# Fitting a minibinder to a Mycobacteriales SDR oxidoreductase

How does a small protein cover a greasy patch that lies beside a strand and has charged residues at its rim? That is the problem posed by this site on an SDR family oxidoreductase from Mycobacteriales. Every structure here is computed, and every effect on binding is a prediction, not a measurement.

Target sequence: VVAVNYFGAVDLLVGLRPLLARGPSAALLVSSNSTTTQPGWPLELAETCLGGDEHAAADLADSYGEYASILAYPATKAALAYFVRTHAAEYVRQGIRLNAIAPGLIDTPMTQAGRTDPQLGAAMDAFLELIPAGRAGRPEEIAALAQFLLGPESGYCVGSVVFADGGLDAQQRPTDWPRPASPPEG

Starting binder, 69 residues: SVADILSVVPAPEYEDDGGERVVVLDEDGELLAFRIRDPEFLDVAIEILRKRPELRGVADKIEELRKKN

The two are predicted to dock like this:
């Protein structure tokens, strides 16, 4: 999970940065609303990922034992959002706009198969009932958002993390953001 | 997954400067979408992905989609 979700994605972005910097460009990282909906994911793992020490991140994730994948998924997705937040200003100085999306439950062939699975179907139905919009999102809705954030009409969007989750994050964290900024370190 | 949503898509004509949007996604949504000018972008992306065994399948998918275009 750690190697794919965070370090693989960041390796790709960093490796392509010289090409991206050759002209006006945009990149979009895919976070997740699991950073909201899966309580107790380990902030320390997300911070270790953001710090760049893949061995330390993998060792920390392995220390969770049988819960490693469940805890690492939302932590790595949070780290991707943090990457956007911490690096967007640096990237835009080279003409590269970084943003992230945080999709919720999206109606894909994989999720449709899970809904008909005797073991998973009840859990997915219960999750669907929690979504304020009353449904899974459609793939086209995510594609349209991604196309906007990658296109010229979003030229002033830099460092944004956009939830597309049918209202779950807003329901669960209504005033967790925004917050007063911390003073710059002086 | 976001990979099912954002196939490799030719850039629409947004600007005369030849900027291209290229989307590189897997079924787990761990990858990225890019807007870039460089025509060799996919070659470099495939090379980077292949360095990680866990992402070789994604590199193969991108190469297959490229051949269809």
């Amino acid at each position: 999970v750690v190697a794919v979700n965070y370090f693989g994605a960041v390796d790709l972005l960093v490796g392509l940065r010289p090409l991206l910097a050759r002209g006006p460009s945009a990149a979009l990282l895919v976070s997740s609303n699991s950073t909201t909906t899966q309580p107790g994911w380990p902030l320390e793992l997300a911070e270790t990922c953001l710090g760049g020490d893949e061995h330390a991140a993998a060792d920390l994730a392995d220390s969770y034992g049988e819960y490693a994948s469940i805890l690492a998924y939302p932590a790595t997705k949070a780290a991707l959002a943090y990457f956007v937040r911490t690096h967007a200003a640096e990237y835009v100085r080279q003409g590269i706009r970084l943003n992230a999306i945080a999709p919720g439950l999206i109606d894909t062939p994989m999720t449709q198969a899970g809904r008909t699975d005797p073991q998973l179907g009840a859990a997915m139905d219960a999750f669907l009932e929690l979504i304020p919009a009353g449904r899974a999102g459609r793939p086209e809705e995510i594609a349209a958002l991604a196309q906007f954030l990658l296109g010229p009409e979003s030229g002033y969007c830099v460092g944004s993390v956009v939830f597309a989750d049918g209202g779950l994050d807003a329901q669960q964290r209504p005033t967790d953001w925004p917050r007063p900024a911390s003073p710059p370190e002086g | 997954s976001v990979a099912d949503i954002l196939s490799v898509v030719p850039a629409p004509e947004y600007e005369d400067d030849g900027g291209e949007r290229v989307v590189v996604l897997d079924e787990d949504g761990e990858l990225l979408a890019f807007r870039i000018r460089d025509p060799e972008f996919l070659d470099v992306a495939i090379e980077i992905l292949r360095k990680r065994p866990e992402l070789r399948g994604v590199a193969d998918k991108i190469e297959e989609l490229r051949k269809k275009n």

The binder's third strand pairs with the target's backbone at A26 and L28, while its first helix lies over target L12, L16 and L19. Each variant is compared with the parent, the best design so far. Residues belong to the binder unless labelled as the target's.

## The N-terminal loop and the pairing strand

Q: What does V2I/S7A do in the N-terminal loop?

A: The modelled interaction is essentially unchanged, so the parent stays. V2 rests on target V30, whereas I2 finds no lasting partner. Position 7 has none before or after.

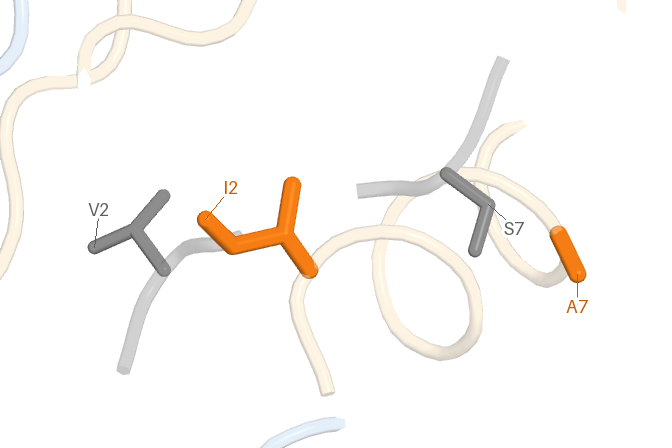
V2I/S7A, with the old binder laid onto the new pose and old side chains gray, new ones orange; target residues would be blue, but none is near enough to draw. Each close-up shows one of several predicted models, with close polar atoms joined by dashes; the description keeps to bonds found in a majority of the models.

Q: How does E30L/L31A, in the third strand, fare?

A: It is superior by the score and becomes the parent. The binder shifts, and position 30 trades target V4 and N5 for A9. Where L31 only grazes the target, A31 sits against target V30 and forms a backbone hydrogen bond with it. Removing a charge from a largely nonpolar surface and extending the strand pairing could both help, but the swaps are not tested separately.

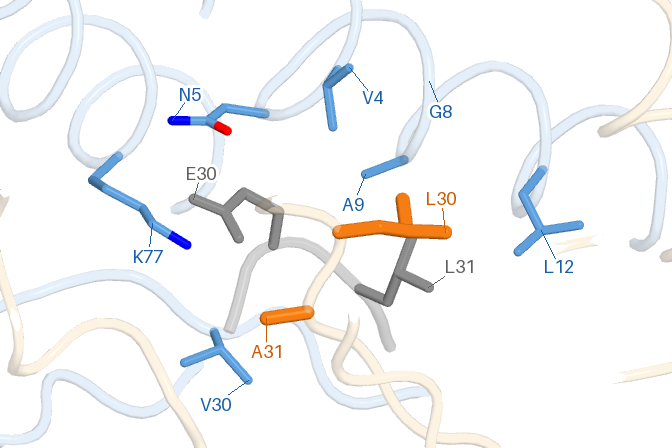
E30L/L31A beside target V4, N5, G8, A9, L12 and V30.

## The leucine-rich face

Q: What follows from S7A/F41L, in the loop and first helix?

A: The pair is predicted to destabilize the complex and is dropped. Position 7 still has no steady partner. F41 touches target L16, and L41 also reaches target L19 and L20. However, the pose moves, F34 loses target L13 and L20, and R35 loses its hydrogen bond to the target L150 backbone. Those losses may outweigh the local gain.

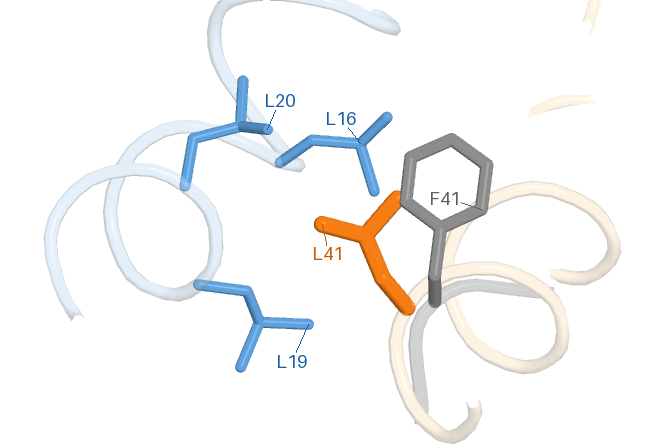
F41L with target L16, L19 and L20.

Q: What happens with F34I, in the third strand?

A: The modelled interaction gets weaker, and the parent stays. F34 nestles among target L12, L13, L16, L20 and A27. In a shifted pose, I34 keeps only A27. Isoleucine is hydrophobic too, but is probably too short to fill the space the ring occupies.

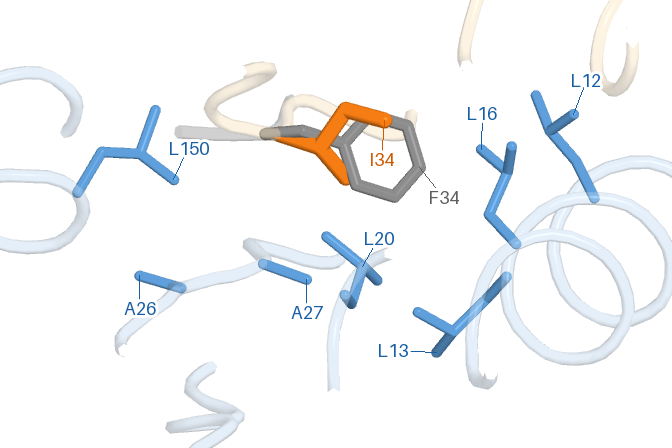
F34I amid target L12, L13, L16, L20, A26 and A27.

Q: How does L6V/D28T/L32A/A45S compare?

A: It is inferior by the score and is not kept. L32 lies against target A9, L12 and L29, while A32 merely brushes the target strand. In the helix, A45 meets target L16, but polar S45 hardly does. Loop positions 6 and 28 make little or no contact either way. Lost nonpolar packing is a likely cause, though no single swap can be blamed.

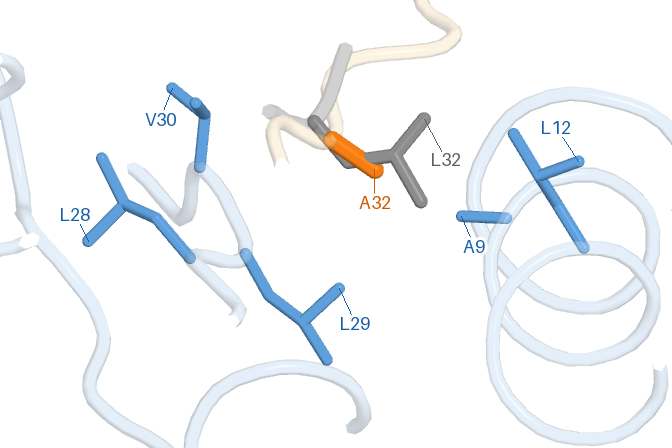
L32A near target A9, L12, L28, L29 and V30.

## The flanks of the site

Q: What is the effect of L6F/V22W, in the loop and second strand?

A: Predicted stability holds level, so the parent remains. Previously unengaged, position 6 now reaches target I142 and A146. V22 skims target L150, whereas W22 lies on target Q147 and G151. R35 again loses its hydrogen bond to target L150, which may offset the added packing.

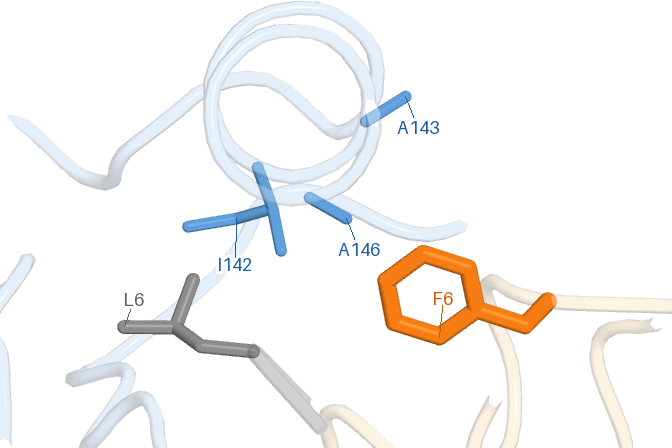
L6F by target I142, A143 and A146, with the old binder laid onto the new pose.

Q: And V22W/L25I/I36S/F41L?

A: This set is predicted to stabilize the complex and becomes the parent. W22 spreads over target Q147, L150 and G151, while position 25 stays marginal at target L12. S36 largely gives up the hold I36 has on target L19 and L20, and L41 adds target L20 to L16. Perhaps the small serine makes room for the leucine, which would fit F41L faring differently beside I36. No swap here earns the credit alone.

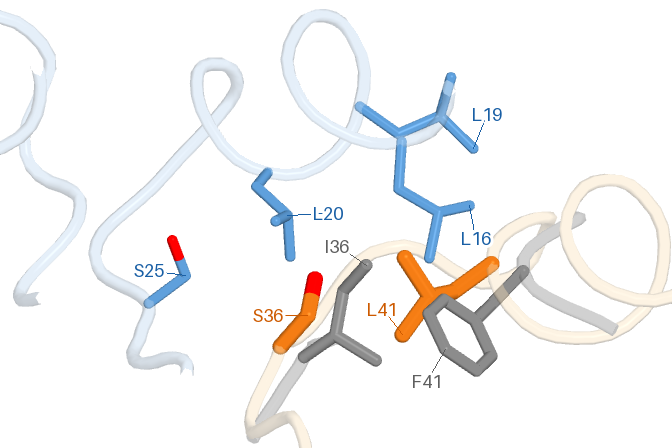
F41L/I36S beside target L16, L19, L20 and S25.

Q: What does the loop swap E54D do?

A: The modelled interaction gets stronger, and D54 is carried forward. The shorter side chain leaves target V4 but remains near the like charge of target E54. Elsewhere, L41 gains target L19, and E40 loses a salt bridge to target R22. Shortening the acid might ease repulsion, but the contacts do not clearly explain the gain.

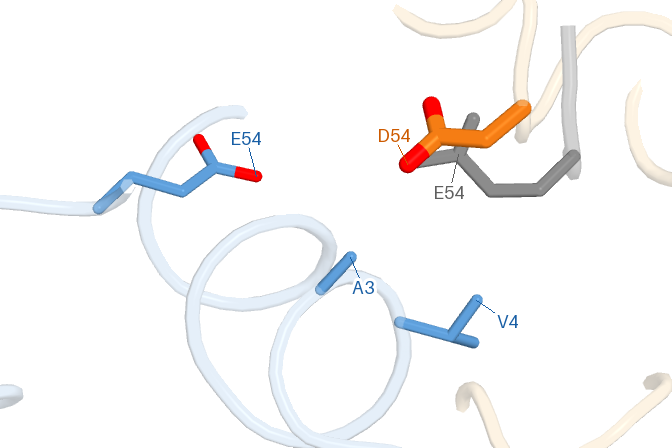
Binder E54D near target A3, V4 and E54.

Q: What does L6F do by itself?

A: The score shows no real difference, and the parent stays. F6 settles onto target V30 and A146, which L6 only grazes. Extra contact from this loop apparently adds little.

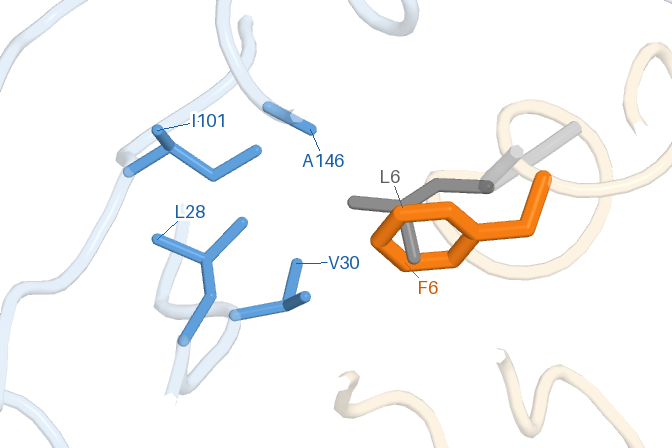
L6F with target L28, V30, I101 and A146.

## The central strand and its surroundings

Q: How does the strand respond to A33Q/F34L/R35K/S36E?

A: The modelled interaction gets much weaker, and the variant is discarded. None of the new residues holds a steady contact. The backbone bonds from A33 and R35 to target L28 and A26 vanish, along with the packing of F34. The binder repositions, with R21 now pairing with target A26. The original strand pairing seems to fail as a whole.

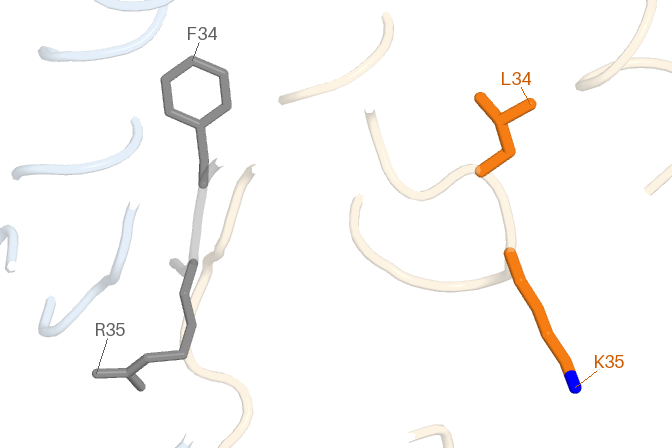
F34L/R35K, with the old binder laid onto the new pose and no target residue near enough to draw.

Q: What about F34A/I48Y, in the strand and helix?

A: It is far inferior by the score, so the parent stands. A34 has no lasting contact where the ring once sat. I48 covers target L12, G15 and L16, but Y48 retains only G15. The pose changes, and W22 and L30 lose contacts too. Removing the ring is a plausible cause, although the bulky tyrosine may contribute.

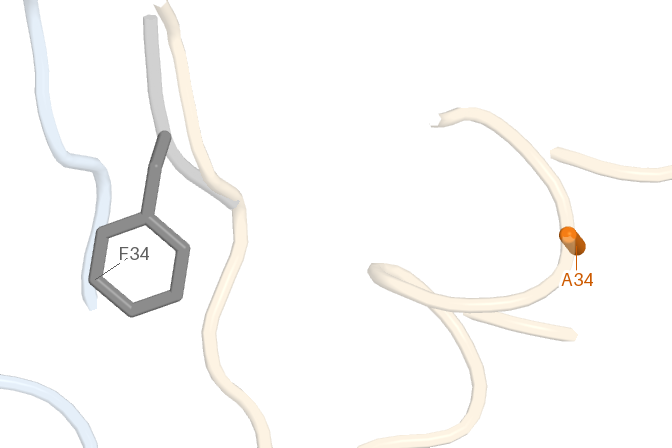
F34A, with the old binder laid onto the new pose and no target residue within drawing range.

Q: What does V2I do alone?

A: The modelled interaction stays about the same, as it did alongside S7A, and the swap is not kept. V2 has no steady partner in this parent, and I2 only skims target V30.

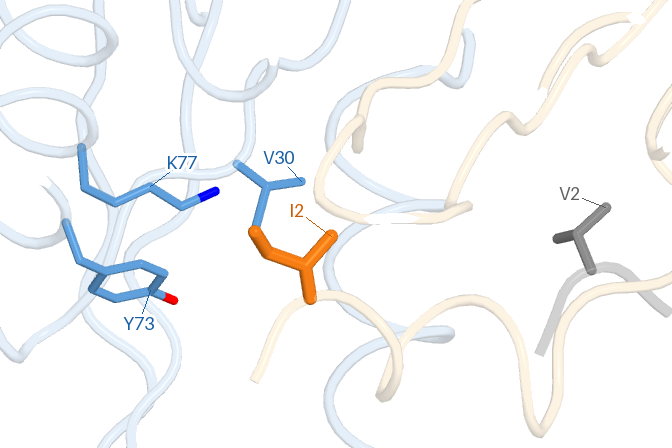
V2I near target V30, Y73 and K77, with the old binder laid onto the new pose.

Q: How does L6F/S7A fare?

A: It is roughly level by the score, leaving the parent in place. F6 rests on target L28, V30 and A146, while A7 loses the faint touch of S7 on target P139. Again, the loop gains packing without a predicted benefit.

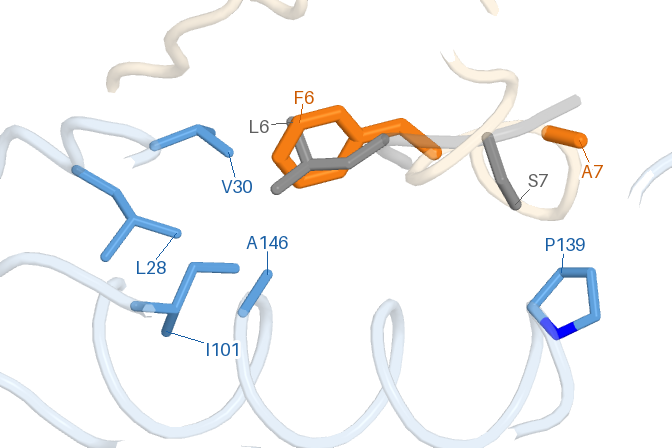
L6F/S7A with target L28, V30, I101, P139 and A146.

Q: What results from L6F/F34I?

A: The pair is predicted to destabilize the complex severely and is dropped. I34 leaves the leucine cluster, just brushing target L16, and F6 finds no steady partner. As the binder shifts, A31 and L32 lose target V30 and L29. Since L6F alone is neutral and F34I alone hurts an earlier parent, the missing ring is the likelier cause.

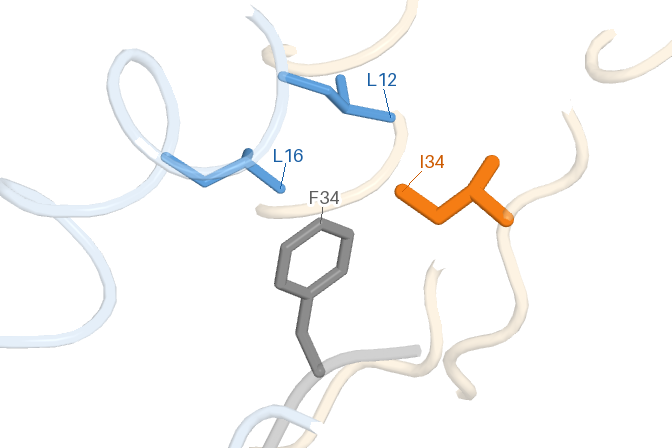
F34I by target L12 and L16, with the old binder laid onto the new pose.

Q: What does L30V do in the third strand?

A: The modelled interaction gets much weaker, so leucine stays. L30 lies on target G8 and A9, while the binder's V30 meets target V4 and A9. Leucine's longer reach may better cover the hollow at the glycine. Still, the variant gains a backbone bond at A31, and the contacts do not account for so large a drop.

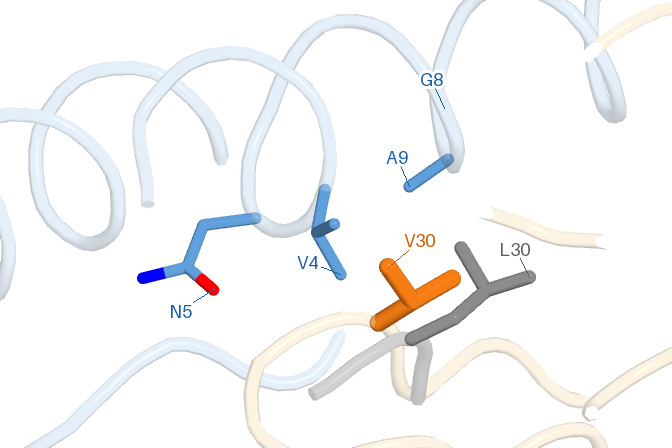
L30V beside target V4, N5, G8 and A9.

## What this target wants

The best design carries V22W/L25I/E30L/L31A/I36S/F41L/E54D. It is far superior to the start by the score, and its interface is predicted with confidence.

Final binder: SVADILSVVPAPEYEDDGGERWVVIDEDGLALAFRSRDPELLDVAIEILRKRPDLRGVADKIEELRKKN

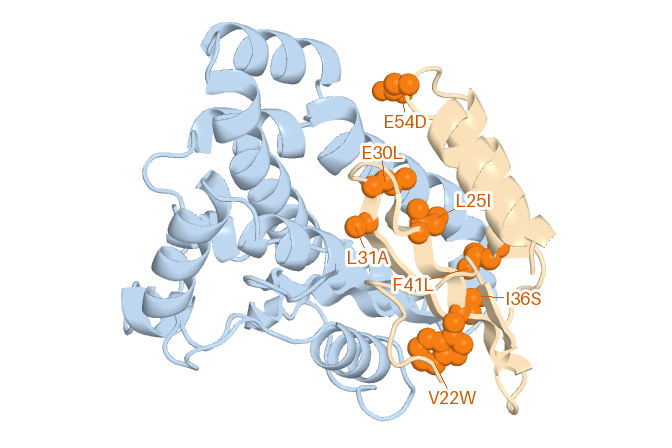
The final complex, with the target pale blue, the binder pale orange and side chains that differ from the start as orange spheres.

The predictions favor a strand that pairs with target A26 and L28 through R35 and A33, and presents large nonpolar side chains. Phenylalanine at 34 and leucine at 30 have the clearest support. L32 probably matters too, as does A31 against target V30.

In the model, L41, V44, A45, I48 and L49 give nonpolar cover to the target's leucine-rich helix. W22 covers target Q147 and L150, although both it and L41 improve the score only within a group of swaps. At the rim, D38 forms a salt bridge with target R22, and R52 with target D11 and E54. Aspartate is preferred to glutamate at binder position 54.

The predictions argue against shrinking positions 30 or 34, or rewriting positions 33 to 36 together. Larger nonpolar residues at positions 2 and 6 bring no computed gain.